Interviewer: Which surface of the target does the binder cover?

Designer: The target is an ABC transporter ATPase from Sphingobacteriaceae, possibly just one domain of it. The binder covers a patch of helices, strands and loops, where aromatic and aliphatic side chains lie among charged ones. All structures and outcomes here are computed, with each effect judged from a predicted interface and nothing measured in a lab.

Interviewer: The target sequence is: MNRVWVYQADRFLTDNEVEEINSALVSFVSSWTAHGSALAGRGQVRDKLFLILEVDEKQAGVTGCSIDKSVHFLKGLGQQFGVDFFDRMKVSFRNDAGEISLVSRGKFEELVKSEQIMADTIVFNNLVQNSEQLEKEWEIPFRESWHSKVF

The starting design, a 71-residue minibinder, is: NIDRAFEAMLEELRGLDYYQQDYFIGFFYSYLQEKLKKAAASDPEEARKIERFLRYLRRLMRNVAKAIKNR

Computed backbone of the complex, before any changes:
């Protein structure tokens, strides 16, 4: 079971940005360590919006310092591309066409109140912690998500 | 329902690293500030409850910030 982090950008990335970021992720994970031990890490961009890091902890476990290194890397990418992977103001969901929409928190709440976001609308739980949760609980119906408890 | 939202937020923090905690606490703090503005004029009891939650969140934010700096 891999340790997982999902980071949502504050805007959709271009095809060129995705290519460049995926390349930078290959370089980052090749040197990613915990107390000098190499981590079995992977990184990828999904849907031009999400940056996902995974570590197979069978060989070496992730530490606070390892997480610090990944956060520093993500902030560097943010400066390079003018994007914020730590944005707190945007919420993503799949619209009726199945496309990912990225809206402000206020707009999301309006859509919930007007029933344009319904119990079965797919939202993204970017707080998933492992590969099983990423597979089964990342894209999740609104009614089953933390979103429905807040909004 | 603000009680349920606050309780759910606290449950979601379990198992998160300090950067994820900072993210989610900040998100919820902003949300509660908006709710406080609406409650302040019309529901004093709700407003006082939200103010207590905001004070609690500020302490959490400081603790998380210290934990990040001390690593």
């Amino acid at each position: 079971m891999n340790r997982v982090w999902v980071y949502q950008a504050d805007r959709f990335l271009t095809d060129n940005e995705v290519e460049e970021i995926n390349s930078a992720l290959v370089s980052f994970v090749s040197s990613w360590t915990a107390h000098g031990s190499a981590l079995a890490g992977r990184g990828q961009v999904r849907d031009k919006l999400f940056l996902i890091l995974e570590v197979d902890e069978k060989q070496a476990g992730v530490t606070g310092c390892s997480i610090d290194k990944s956060v520093h890397f993500l902030k560097g990418l943010g400066q390079q591309f003018g994007v914020d992977f730590f944005d707190r103001m945007k919420v993503s969901f799949r619209n009726d066409a199945g496309e990912i929409s990225l809206v402000s928190r206020g707009k999301f709440e309006e859509l919930v109140k007007s029933e344009q976001i319904m119990a079965d609308t797919i939202v993204f739980n970017n707080l998933v912690q492992n590969s099983e949760q990423l597979e089964k609980e990342w894209e999740i119906p609104f009614r089953e998500s933390w979103h429905s408890k807040v909004f | 329902n603000i009680d349920r939202a606050f309780e759910a937020m606290l449950e979601e923090l379990r198992g998160l690293d300090y950067y994820q905690q900072d993210y989610f606490i900040g998100f919820f703090y902003s949300y509660l500030q908006e709710k406080l503005k609406k409650a302040a004029a019309s529901d004093p009891e709700e407003a006082r409850k939200i103010e207590r939650f905001l004070r609690y969140l500020r302490r959490l934010m400081r603790n998380v910030a210290k934990a990040i700096k001390n690593r």

How do they meet?

Designer: The binder's second helix makes most of the contact, helped by the first helix, the loop between them and the C-terminal residue. Each variant is compared with the reference, the best design so far, which is initially this one.

Interviewer: What does L16→F + D17→M do in the binder's connecting loop?

Designer: Predicted binding is much weaker. In the reference, L16 rests against the target's L127, while D17 hydrogen-bonds to the target's W5 and touches I67. Methionine gives up that polar group and phenylalanine adds bulk, but the variant has no reliable placement, so I can't separate their effects.

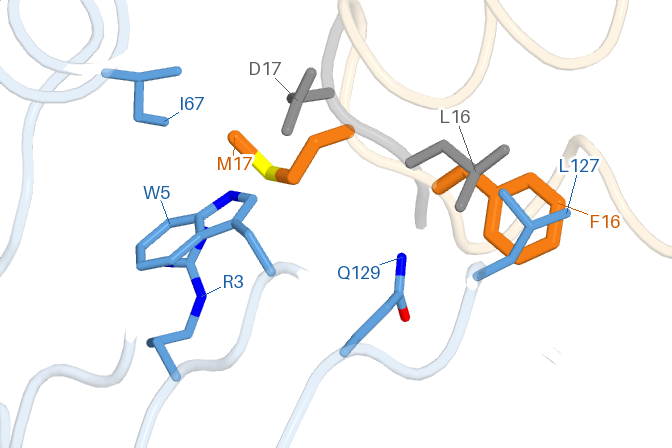
L16→F + D17→M near the target's W5, I67 and L127, with old side chains in gray, new ones in orange and target residues in blue. Only one of the repeated predictions is pictured each time, with dashes for its possible hydrogen bonds; only those that persist from model to model count as bonds in the text.

Interviewer: And D17→H + F27→N, in the loop and second helix?

Designer: Computed binding drops sharply. The binder's F27 sits among the target's V91, W146, F151, R88 and R105. Arginine has a long, partly nonpolar side chain, so all of these can suit a phenyl ring. Small, polar asparagine probably fills the space poorly, though D17 changes too and the docking is uncertain.

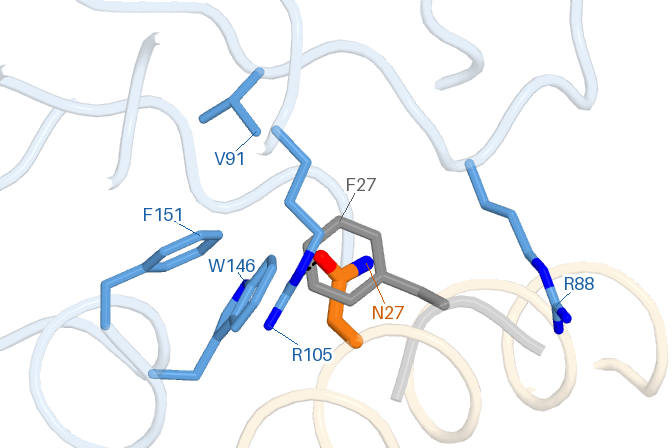
F27→N among the target's R88, V91, R105, W146 and F151.

Interviewer: What about L16→R + F27→Y?

Designer: It ranks lower. The binder's Y27 keeps the same neighbors, and R16 hydrogen-bonds to the target's Q129 and the backbone of L127. Elsewhere, the binder's Q20 loses its hydrogen bond to Q129, Y31 loses its bond to E109, and Y23 leaves R88. The new bonds seem to come at the expense of existing ones.

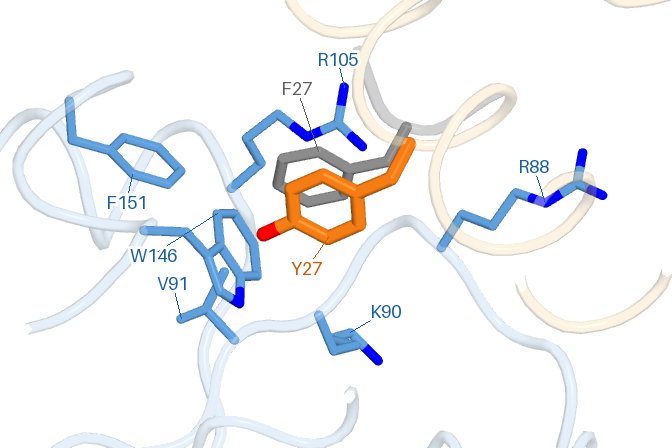
F27→Y with the target's R88, V91, R105, W146 and F151.

Interviewer: How does F27→Q + Y31→W fare, both in the second helix?

Designer: Predicted binding is weaker. The binder's Q27 hydrogen-bonds to the target's R105 and the backbone of R88, but no longer reaches V91 or F151. Y31 lies against the target's R105, E109, V150 and F151, bonding to E109 and the backbone of V150, whereas W31 merely touches V150. The salt bridge from the binder's E34 to R105 also goes. I suspect the new polar contacts can't repay the lost aromatic fit.

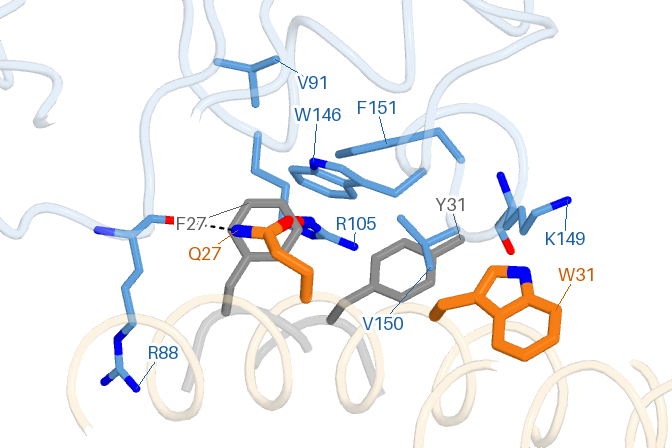
F27→Q + Y31→W near the target's R105, W146, V150 and F151.

Interviewer: Take A8→G + Y19→M, an edit in each of the first two helices.

Designer: Computed binding goes down, and the binder's position becomes uncertain. Its A8 touches the target's K149, and Y19 covers I67, D68 and V71 while hydrogen-bonding to D68. Methionine can't supply that bond, and glycine tends to loosen a helix. Either could matter.

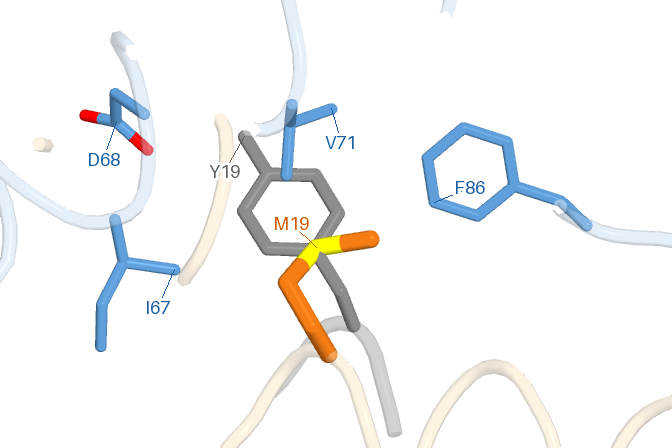
Y19→M beside the target's I67, D68 and V71.

Interviewer: What happens with Q20→S + F27→Y?

Designer: That ranks far lower, without a dependable model of the complex. The binder's Q20 hydrogen-bonds to the target's Q129, which serine may be too short to reach. The earlier variant with Y27 suffers less, hinting that Q20 matters, but neither variant isolates an edit.

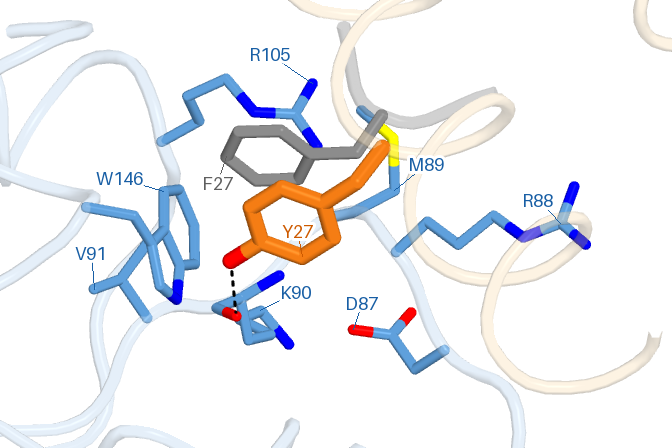
F27→Y near the target's R88, V91, R105 and W146.

Interviewer: And R4→Q + K38→D, in the first and second helices?

Designer: Predicted binding is essentially unchanged. The binder's R4 only grazes the target's K149, and K38 is near the similarly positive K113. Neither replacement makes a lasting contact. Removing that repulsion sounds useful, but both positions appear too peripheral to count for much.

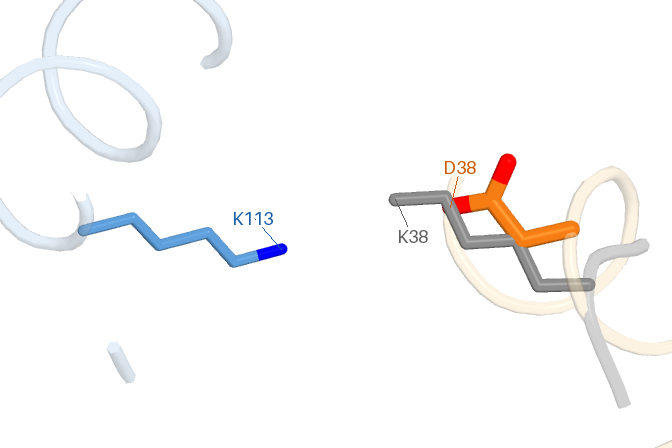
K38→D near the target's K113.

Interviewer: What does D17→S do by itself?

Designer: Computed binding falls steeply, and no trustworthy pose emerges. This isolates the binder's D17. Serine is polar but shorter and uncharged, so it may fail to replace the contacts with the target's W5 and I67. Aspartate also often caps the start of a helix, so local shape could be involved.

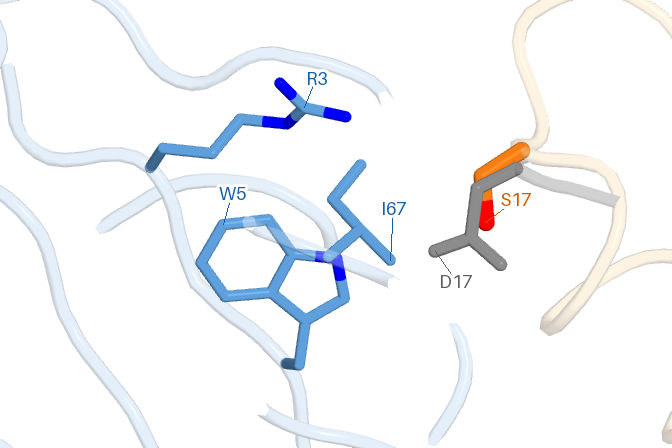
D17→S near the target's R3, W5 and I67.

Interviewer: How about G15→P + Y23→H, in the loop and second helix?

Designer: Predicted binding is much stronger, and this becomes the reference. The binder's G15 hardly meets the target's Q129, while P15 settles against it. Y23 only leans on the target's R88, but H23 touches both F86 and R88 and hydrogen-bonds to the backbone of F86 and D87. Proline may stiffen the binder's loop, and the smaller ring may reach exposed target backbone more easily. The credit belongs to the pair.

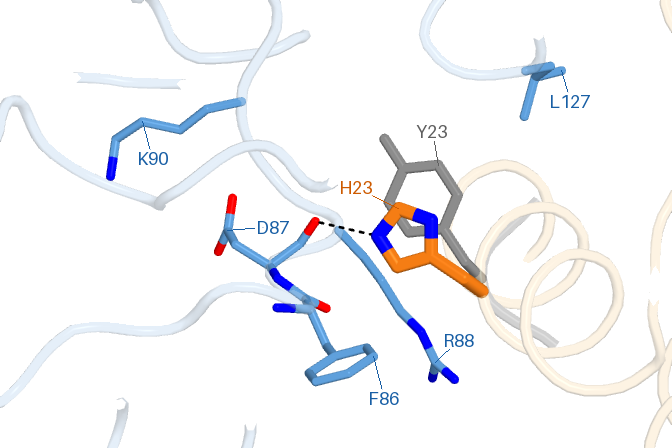
Y23→H beside the target's F86, D87 and R88.

Interviewer: With those carried forward, what of E12→I + Y31→D?

Designer: The variant ranks lower. In the binder's first helix, I12 touches the target's W146 just as E12 does. D31 keeps contact with V150 but loses R105, F151 and the hydrogen bond to E109. A short acid near that glutamate is plausibly a poor substitute for tyrosine. The binder's R71 gains contacts with the target's G64 and D68, apparently without compensating.

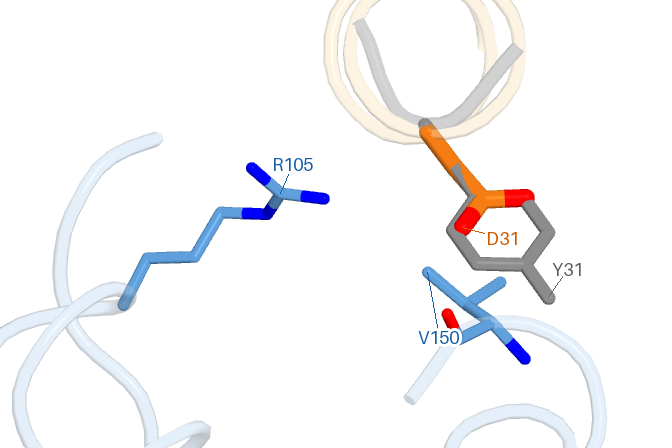
Y31→D near the target's R105 and V150, with the old binder laid onto the new pose.

Interviewer: What about L16→F alone?

Designer: Computed binding goes down a long way. The binder's F16 still touches the target's L127 and adds Q129, but the first helix rearranges its contacts. A8 leaves K149 and E12 leaves W146, while M9 meets V150. The binder's H23 also trades its bond to D87 for one to R88. The larger ring seems to disturb how the binder sits.

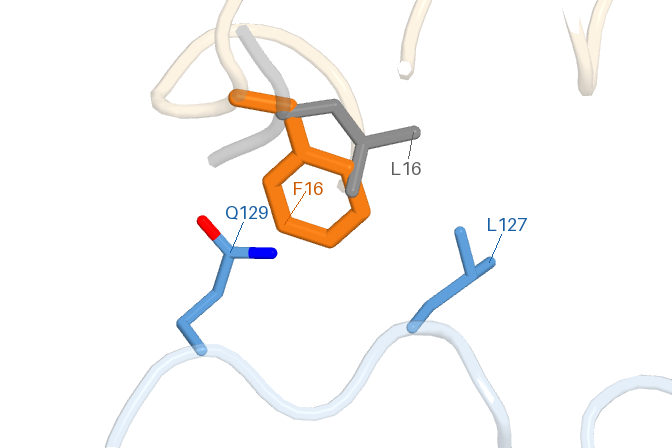
L16→F beside the target's L127 and Q129.

Interviewer: And E34→Q, farther along the second helix?

Designer: Predicted binding weakens. The binder's E34 forms a salt bridge with the target's R105, which Q34 only brushes. The two side chains are nearly the same size, so the negative charge is probably what counts.

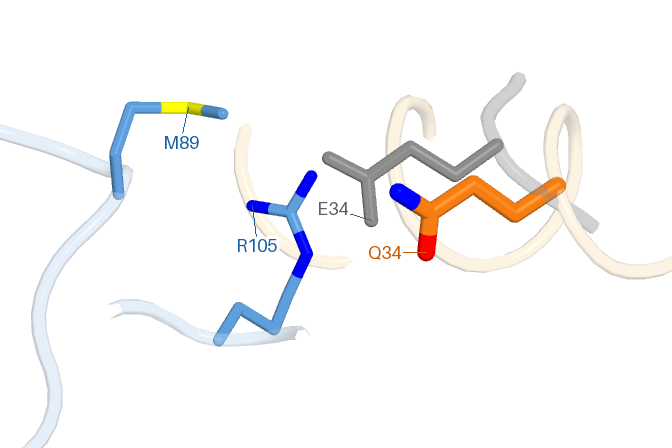
E34→Q near the target's M89 and R105.

Interviewer: What does F24→E do in that same helix?

Designer: It ranks much lower. The binder's F24 spans the target's L127 and W146, whereas E24 retains only L127. The binder's F27 also loses V91, and F28 loses V150. A charge on this nonpolar surface likely unsettles the whole aromatic cluster.

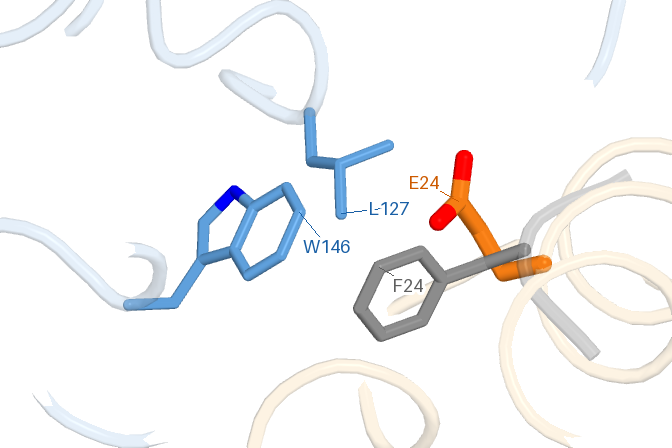
F24→E beside the target's L127 and W146.

Interviewer: How does Q20→V + F27→W compare?

Designer: Predicted binding is far weaker, with no convincing arrangement of the chains. Valine can't hydrogen-bond to the target's Q129, and tryptophan may be too big for the space F27 occupies. Both explanations remain guesses.

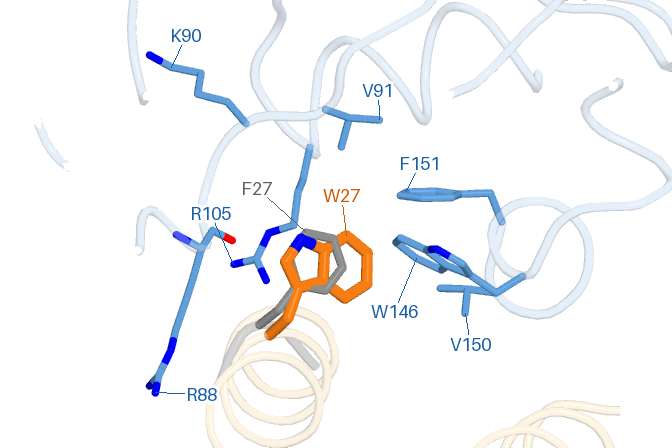
F27→W among the target's R88, V91, R105, W146 and F151.

Interviewer: What about Y19→H, at the start of the second helix?

Designer: Computed binding goes up, making this the new reference. The binder's H19 keeps the hydrogen bond to the target's D68 and the contact with V71, but lets go of I67. A more compact donor may suit this spot, although the contacts alone don't explain the gain.

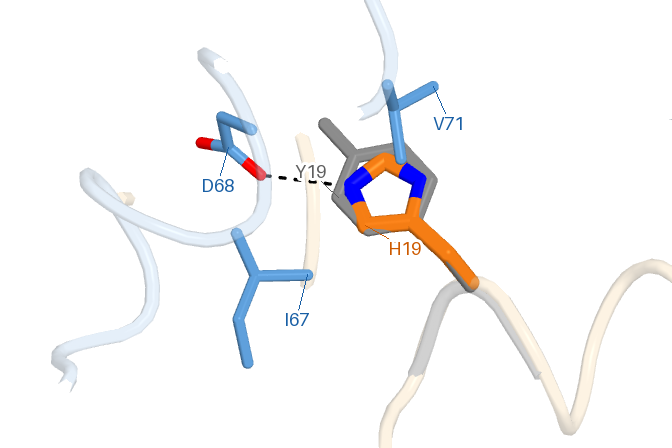
Y19→H beside the target's I67, D68 and V71.

Interviewer: And E12→R + Q20→L on that reference?

Designer: It ranks far lower, and the binder can't be placed with confidence. Arginine reverses the charge beside the target's W146, and leucine removes the amide that bonds to Q129. Every variant replacing the binder's Q20 does badly, though each carries another edit too.

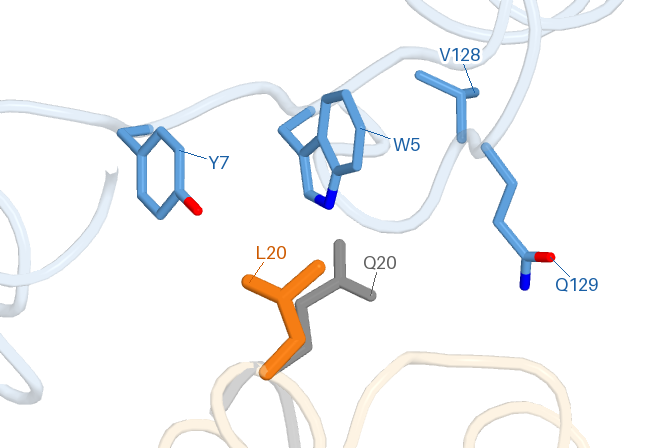
Q20→L near the target's W5, Y7, V128 and Q129.

Interviewer: What happens with H19→Q + S30→G, both in the second helix?

Designer: Predicted binding is stronger, so both edits are kept. The binder's Q19 holds the bond to the target's D68, stays against V71 and regains I67. S30 hydrogen-bonds to the target's R105, and G30 does so through its backbone, while Y31 loses touch with that arginine. Flexible glutamine may fit better, or glycine may make room for R105, but their contributions can't be separated.

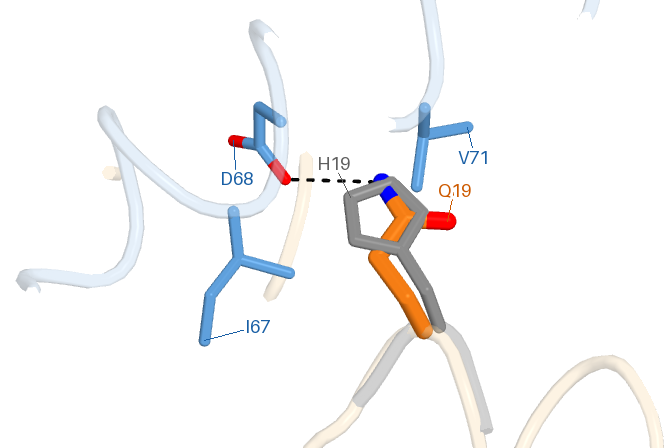
H19→Q beside the target's I67, D68 and V71.

Interviewer: Which design is best overall?

Designer: That last variant, which carries G15→P + Y19→Q + Y23→H + S30→G relative to the start. It ranks far higher than the starting design, and its predicted interface is confident. Its sequence is: NIDRAFEAMLEELRPLDYQQQDHFIGFFYGYLQEKLKKAAASDPEEARKIERFLRYLRRLMRNVAKAIKNR

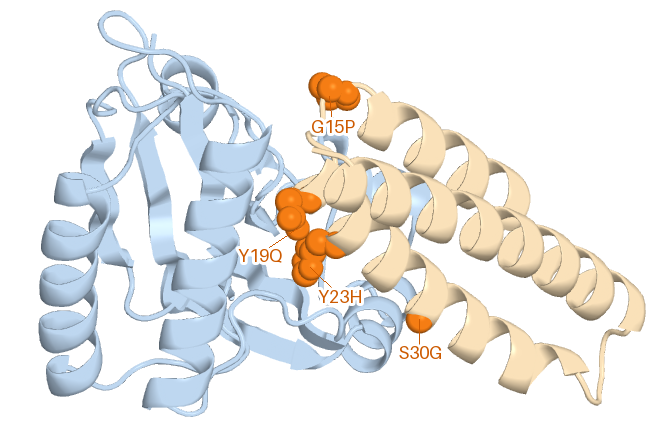
The final complex, with the target in pale blue, the binder in pale orange and side chains that differ from the start as orange spheres.

Interviewer: So what does this target want from a binder?

Designer: The predictions favor an aromatic core, with the binder's F24 against the target's L127 and W146, F27 among R88, V91, R105, W146 and F151, and Y31 on V150 and F151, bonding to E109. The evidence is cleanest for F24, since the other two change only in paired edits.

Around that core, they favor leucine at binder position 16, aspartate at 17, a negative charge at 34 facing the target's R105, and probably glutamine at 20 for Q129. Position 19 does well with a hydrogen-bond donor smaller than tyrosine facing the target's D68. P15 with H23, which reaches the target's backbone at F86 and D87, is favored as a pair, as is Q19 with G30.

They argue against a bulky ring at binder position 16, serine at 17, an acid at 24 and neutralizing 34. Replacing Q20, F27 or Y31 looks risky, while changing the peripheral positions 4 and 38 together offers no predicted gain.